Side-chain edits in a minibinder against 3-hydroxybutyryl-CoA dehydratase

A tyrosine on an exposed strand of the target, 3-hydroxybutyryl-CoA dehydratase from Actinomycetes, met both a strand and a helix of this 67-residue minibinder. All structures here were computer models, and all effects on binding were estimated from them rather than measured.

Target sequence: MRPFTLPSHDQVLELPALLEGEVTPDFIDGNGHMNIRHYLDAGASGADHLCRGMGIDDTYRGQRRLGIFTAEHHIRYLAEMHEGRKFSVHTALVARSNRAAHLLSLIIDRDAEVLSCTVEILVVGVGMDTRRPADFPDDIARHMDELVNQSDGLSWPLPLSGAMGIRIRSDRS

Starting binder: GDDDLYIEIEAEKEDGEIEVSIIIYPDEDAEDNYDAESDDFDPPGFGSNDFPESFYDDHEDAVEDLR

Predicted complex (target, then binder):
Amino acid sequence: MRPFTLPSHDQVLELPALLEGEVTPDFIDGNGHMNIRHYLDAGASGADHLCRGMGIDDTYRGQRRLGIFTAEHHIRYLAEMHEGRKFSVHTALVARSNRAAHLLSLIIDRDAEVLSCTVEILVVGVGMDTRRPADFPDDIARHMDELVNQSDGLSWPLPLSGAMGIRIRSDRS
Amino acid sequence: GDDDLYIEIEAEKEDGEIEVSIIIYPDEDAEDNYDAESDDFDPPGFGSNDFPESFYDDHEDAVEDLR
Repeated sequence: MRPFTLPSHDQVLELPALLEGEVTPDFIDGNGHMNIRHYLDAGASGADHLCRGMGIDDTYRGQRRLGIFTAEHHIRYLAEMHEGRKFSVHTALVARSNRAAHLLSLIIDRDAEVLSCTVEILVVGVGMDTRRPADFPDDIARHMDELVNQSDGLSWPLPLSGAMGIRIRSDRS
Repeated sequence: GDDDLYIEIEAEKEDGEIEVSIIIYPDEDAEDNYDAESDDFDPPGFGSNDFPESFYDDHEDAVEDLR
């Protein structure tokens, strides 16, 4: 594949920031680099904020007895962040099936103005009482479709790895 | 036991970038035929996807081997 140019800082900021943070000294390992576990944690936190915003929250789990299970991650480490850097996490919904969703978290170094890391995440809808996969309810599916439409409306391609995704069946239409 | 996570980590360097795939399985034997969307999928439990410390160590080692 011809390399796509990664999206610019300003392009990614067209997506709302779901999480903001700072690389504190506690984030730095003995090699002087931000510990890579914190990139994964930040990306996962952005995905959690997006899910909560669409209705997959404490009430969803506690009253509706539905949840999500994270089955896969794919991480691309693009640029190191230094101690003291401010960062933001911007998460998009790439695609969904009846019971699975593919999310992408984009971690932006706000000081260097670069895309530092991407975290792709596959989640599966589950019944909390059955402990089995479960279809997303219609209201959640509609919210997901709105987010997919937002992603499809971007003027720049989401920087996907090609390494993971939804096994899509053509029954959405 | 029921509390164990069966986690596969694959790291590689592609075009100067390090990429890591993480797959979480319901049990060790399911790795060969895993399909998270299948009705036959029976995860061991639903809850936090918190990784054990050994996972973070393995993840960091895999990345450092590629640097």

That tyrosine was Y77. The binder's second strand paired with target A71 through Y77 by backbone hydrogen bonds, while its second helix lay against target I36, R37 and L40. Each step edited the working design, meaning the best binder so far.

Step 1 made S48F at a loop serine with no stable target contact. Predicted affinity increased, and the edit was kept. The phenylalanine settled among target A44, A47, D48, C51, I68, I121 and V123, and the backbone of binder G47 gained a hydrogen bond to target T70. Filling this largely nonpolar pocket probably explained the gain.

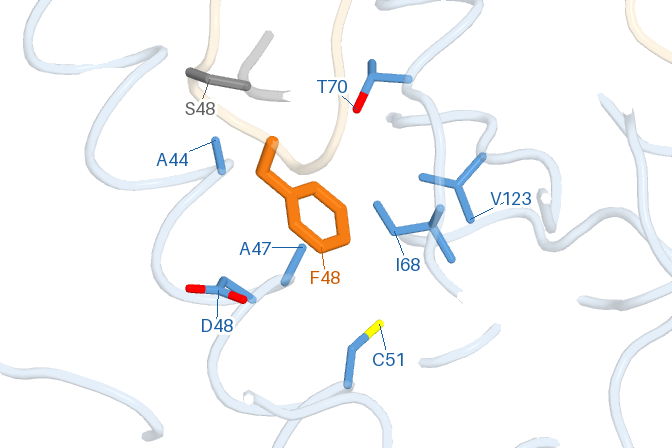
S48F with the old binder laid onto the new pose: old side chain gray, new one orange, and target residues including A47, I68 and V123 blue. Each close-up shows one of several predicted models, with close polar atoms joined by dashes; only those that persist from model to model count as bonds in the text.

Step 2 tried I18Q, where the isoleucine rested against target Y77 and paired with its backbone. The predicted effect was strongly negative, and I18 stayed. The variant could not be placed confidently on the target. Glutamine may have supported the pairing less well than a nonpolar, strand-favoring isoleucine.

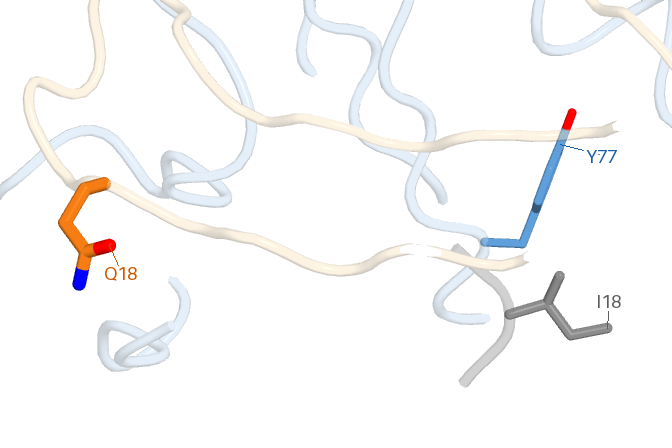
I18Q laid onto the earlier pose, beside target Y77.

In step 3, Y34R replaced a loop tyrosine that only grazed target A71 and E72. Predicted affinity decreased sharply, and the edit was dropped. No reliable pose emerged. Such faint contacts did not explain the loss, though the ring may have supported the binder's own fold.

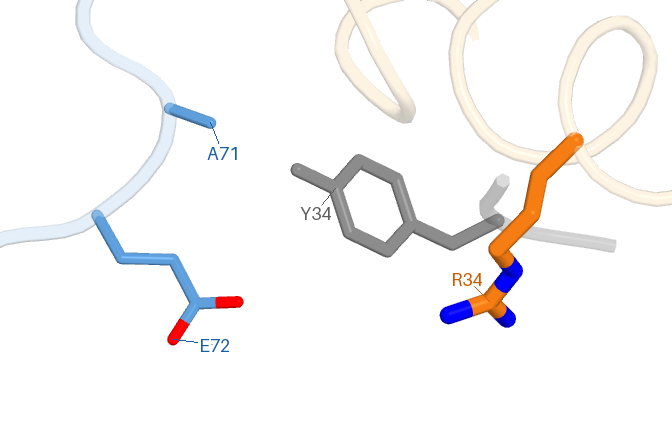
Y34R laid onto the earlier pose, near target A71 and E72.

Step 4, D42Q, changed a loop aspartate salt-bridged to target R131. It was predicted to improve binding and joined the working design. The glutamine only brushed R131, while binder I24 gained contact with target T70 and A71, and binder F55 with target H73. Hydrogen bonds to target H74 were lost. The benefit may have come from a shift in overall seating.

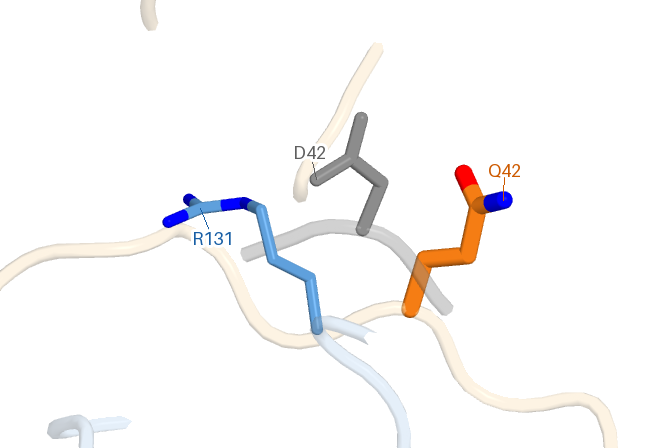
D42Q beside target R131.

Step 5 introduced E17I at a strand glutamate that formed a salt bridge with target R76 and touched L78. The variant was superior by the score and was carried forward. Isoleucine lay against target F4 and L78, and the hydrogen bonds from binder E19 and S21 to target H74 returned. Nonpolar contact apparently suited this spot better than the charge pair.

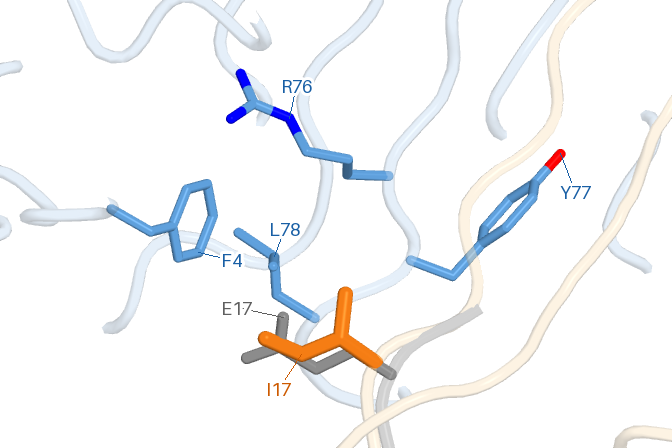
E17I among target F4, R76, Y77 and L78.

In step 6, E19D shortened a strand residue that hydrogen-bonded to target H74 and leaned on R76. Predicted affinity was essentially unchanged, so E19 remained. Aspartate still touched both but traded the hydrogen bond for a salt bridge with R76, seemingly an even exchange.

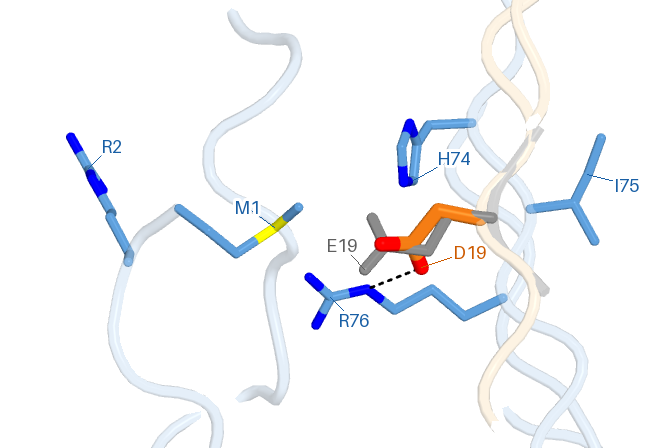
E19D near target H74, I75 and R76.

Step 7 tested V20Y at a strand valine that paired with target I75 and nestled against I75 and Y77. The edit was predicted to impair binding severely and was discarded. Tyrosine kept the I75 interactions but lost Y77, suggesting that the ring was too large to sit where valine had.

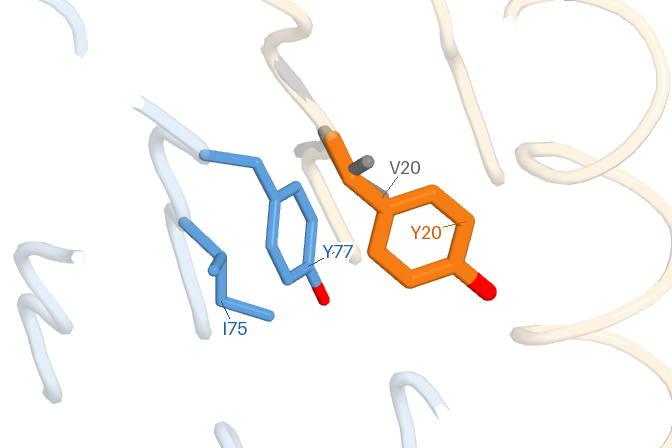
V20Y beside target I75 and Y77.

Step 8 made A36P at a loop alanine in faint contact with target L122 and V124. The predicted effect was positive, and the proline was retained. It rested on L122, and binder E37 reached target R167. Proline may have stiffened the loop in a useful shape.

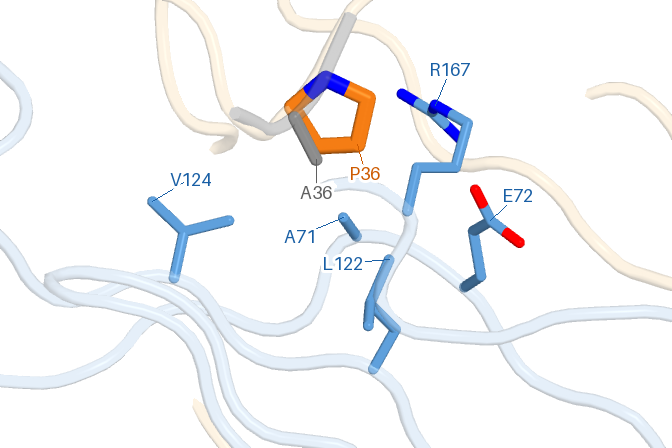
A36P near target L122, V124 and R167.

Step 9 combined F51L/E60N. Loop residue F51 had touched target T70 and H73, while helix residue E60 met target N35 and I36 and formed a salt bridge with R37. The pair was inferior by the score and was set aside. Both new side chains made only glancing contact, and the salt bridge disappeared. Either loss could have been responsible.

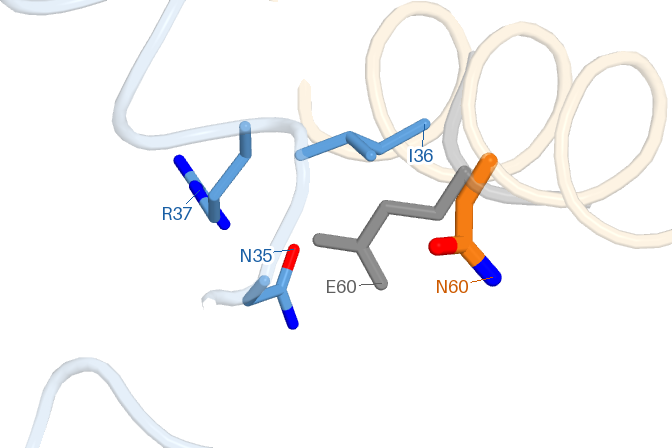
E60N near target N35, I36 and R37.

Step 10 paired E14D/F48N, changing a first-strand glutamate that skimmed target M1 and the phenylalanine in the nonpolar pocket. Predicted affinity decreased, and neither edit was kept. Neither new residue held a lasting contact. Emptying the pocket was the likelier cause, given step 1, although E14D was not tested alone.

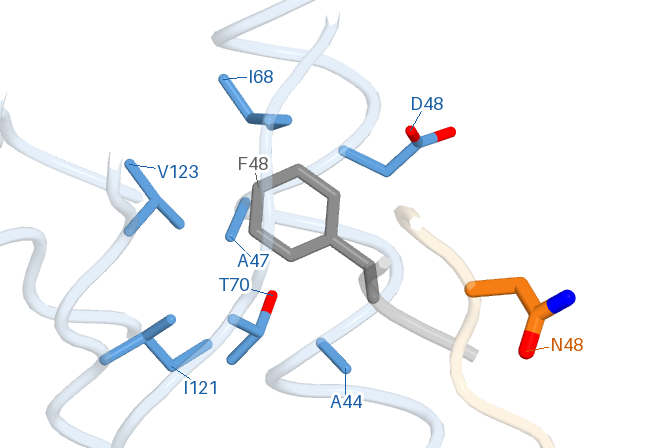
F48N with target A44, A47, I68, I121 and V123.

In step 11, F51Q replaced the ring lying against target T70 and H73. The predicted effect was neutral, and F51 stayed. Glutamine hydrogen-bonded to T70, perhaps offsetting losses that included the backbone bond between binder I24 and target A71. The ring thus seemed dispensable, which cast suspicion on E60N in step 9 without clearing the leucine.

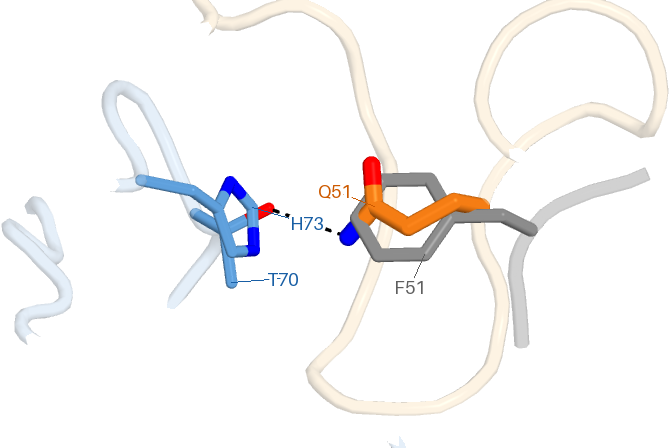
F51Q beside target T70 and H73.

Step 12 tried F46Y at a loop residue whose backbone bonded to that of target T70. The variant was level by the score and was not adopted. The same bond persisted, so the added hydroxyl probably had little to contribute.

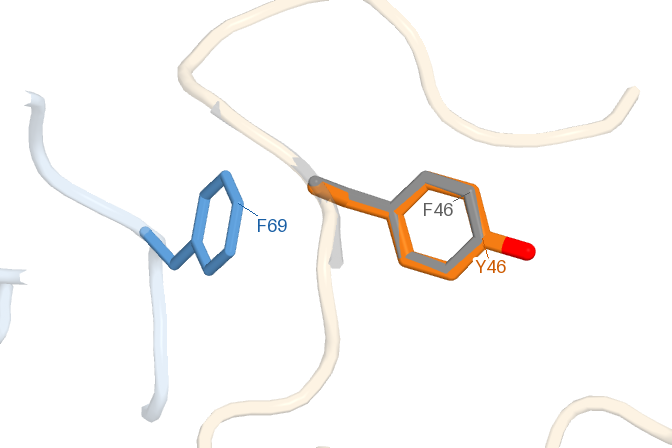
F46Y near target F69.

Step 13, G47P, altered the neighboring glycine, also hydrogen-bonded through its backbone to target T70. It was predicted to impair binding, and glycine was retained. Proline touched target F69 but lost the T70 bond, plausibly because it lacks an amide hydrogen and restricts the backbone.

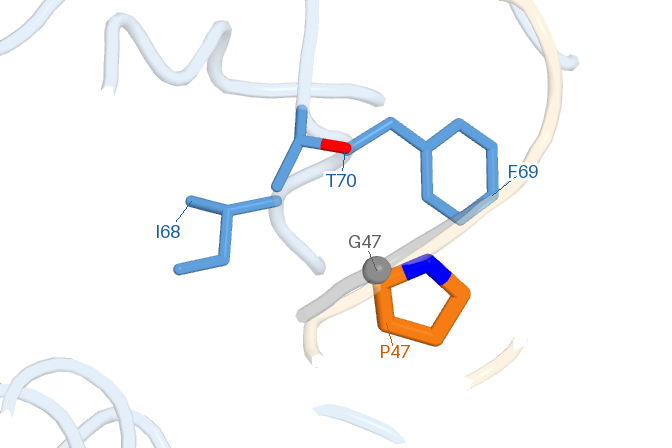
G47P beside target I68, F69 and T70.

Step 14 made Y56L/H59N in the second helix. Y56 had rested on target R37, while H59 touched target I36 and L40 and hydrogen-bonded to Y77. Predicted affinity decreased greatly, and both edits were dropped. Leucine still met R37 and asparagine still bonded to Y77, but position 59 no longer reached I36 or L40. The smaller side chains probably covered the target helix less well, though their effects could not be separated.

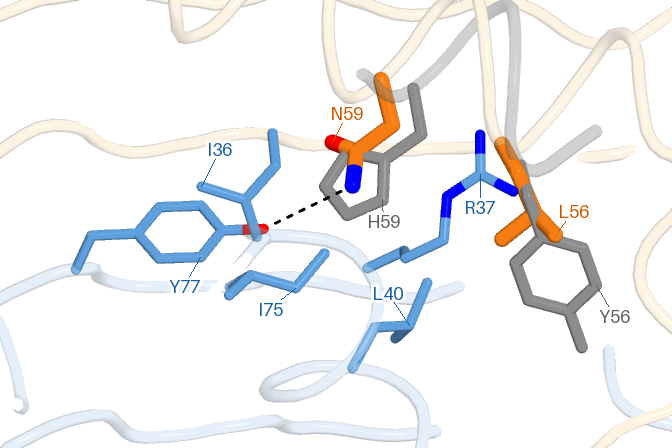
Y56L/H59N with target I36, R37, L40 and Y77.

Step 15 introduced F41Y/P43F in a loop where F41 touched target V124 and P43 met target F69, V126, R132 and P133. The predicted effect was positive, and both entered the working design. Y41 lay against target P133. F43 spread across target F69, A71, V124, V126 and P133 and formed a backbone hydrogen bond with R131. Fuller coverage of this nonpolar patch was a plausible reason, but neither edit could be credited alone.

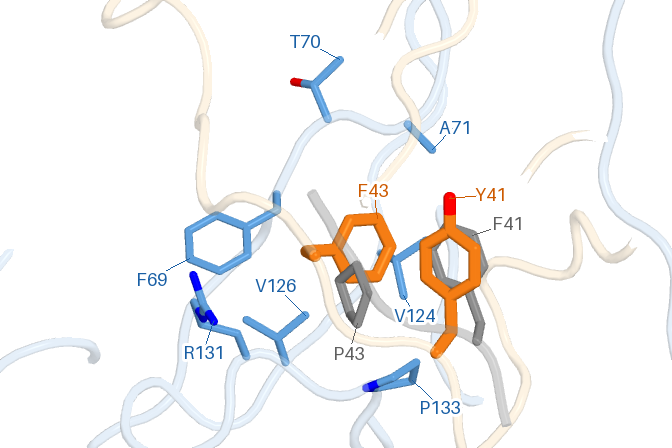
F41Y/P43F among target F69, V124, V126, R131 and P133.

In step 16, F48L replaced the ring in the pocket around target A47 and I68. Predicted affinity held about steady, so F48 remained. Leucine reached less of the pocket but still touched target A47, D48, I68 and I121. Set beside serine and asparagine, it suggested that nonpolar bulk mattered more than aromaticity.

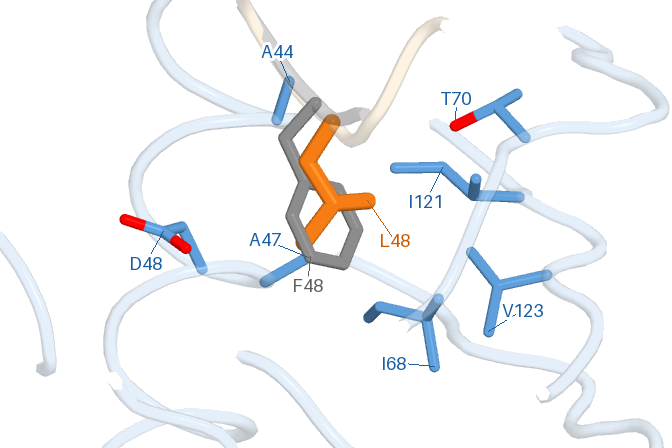
F48L with target A47, D48, I68 and I121.

Step 17 tested N49S at a loop asparagine hydrogen-bonded to target S45. No appreciable change in binding was predicted, and N49 stayed. Serine made no consistent contact, implying that the bond was worth little.

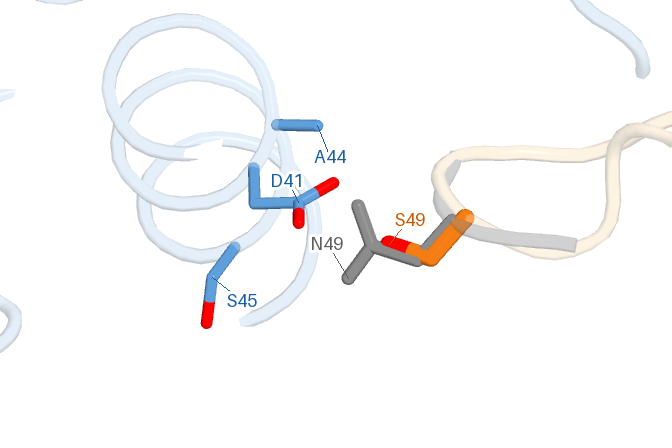
N49S near target D41, A44 and S45.

The best design overall carried E17I/A36P/F41Y/D42Q/P43F/S48F. It was far superior to the start by the score, and its interface was modelled with confidence.

Final binder: GDDDLYIEIEAEKEDGIIEVSIIIYPDEDAEDNYDPESDDYQFPGFGFNDFPESFYDDHEDAVEDLR

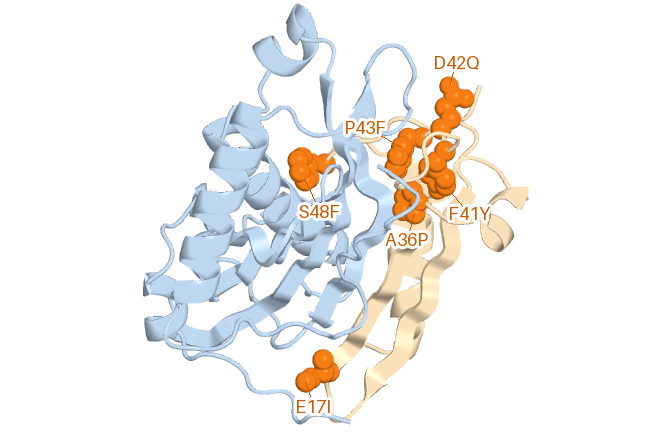
The final complex, with the target pale blue, the binder pale orange and side chains that differ from the start as orange spheres.

The predictions favored a binder strand paired with target A71 through Y77 by way of I18, V20, I22 and I24, with nonpolar side chains at 17 and 18 and a compact one at 20. In the binder's loops, they favored phenylalanine or leucine at 48 to fill the pocket, glycine at 47, tyrosine at 34, proline at 36, glutamine over aspartate at 42, and Y41 together with F43 over the patch around target F69 and P133. On the binder's helix, they favored keeping Y56 and H59 as a pair, and possibly E60. Binder positions 19, 46, 49 and 51 tolerated the single edits tried.

The predictions argued against glutamine at binder position 18, a bulky ring at 20, arginine at 34, proline at 47, a small polar residue at 48, and shrinking 56 and 59 together. Nonpolar fit and backbone pairing were generally better guides to predicted affinity than individual salt bridges.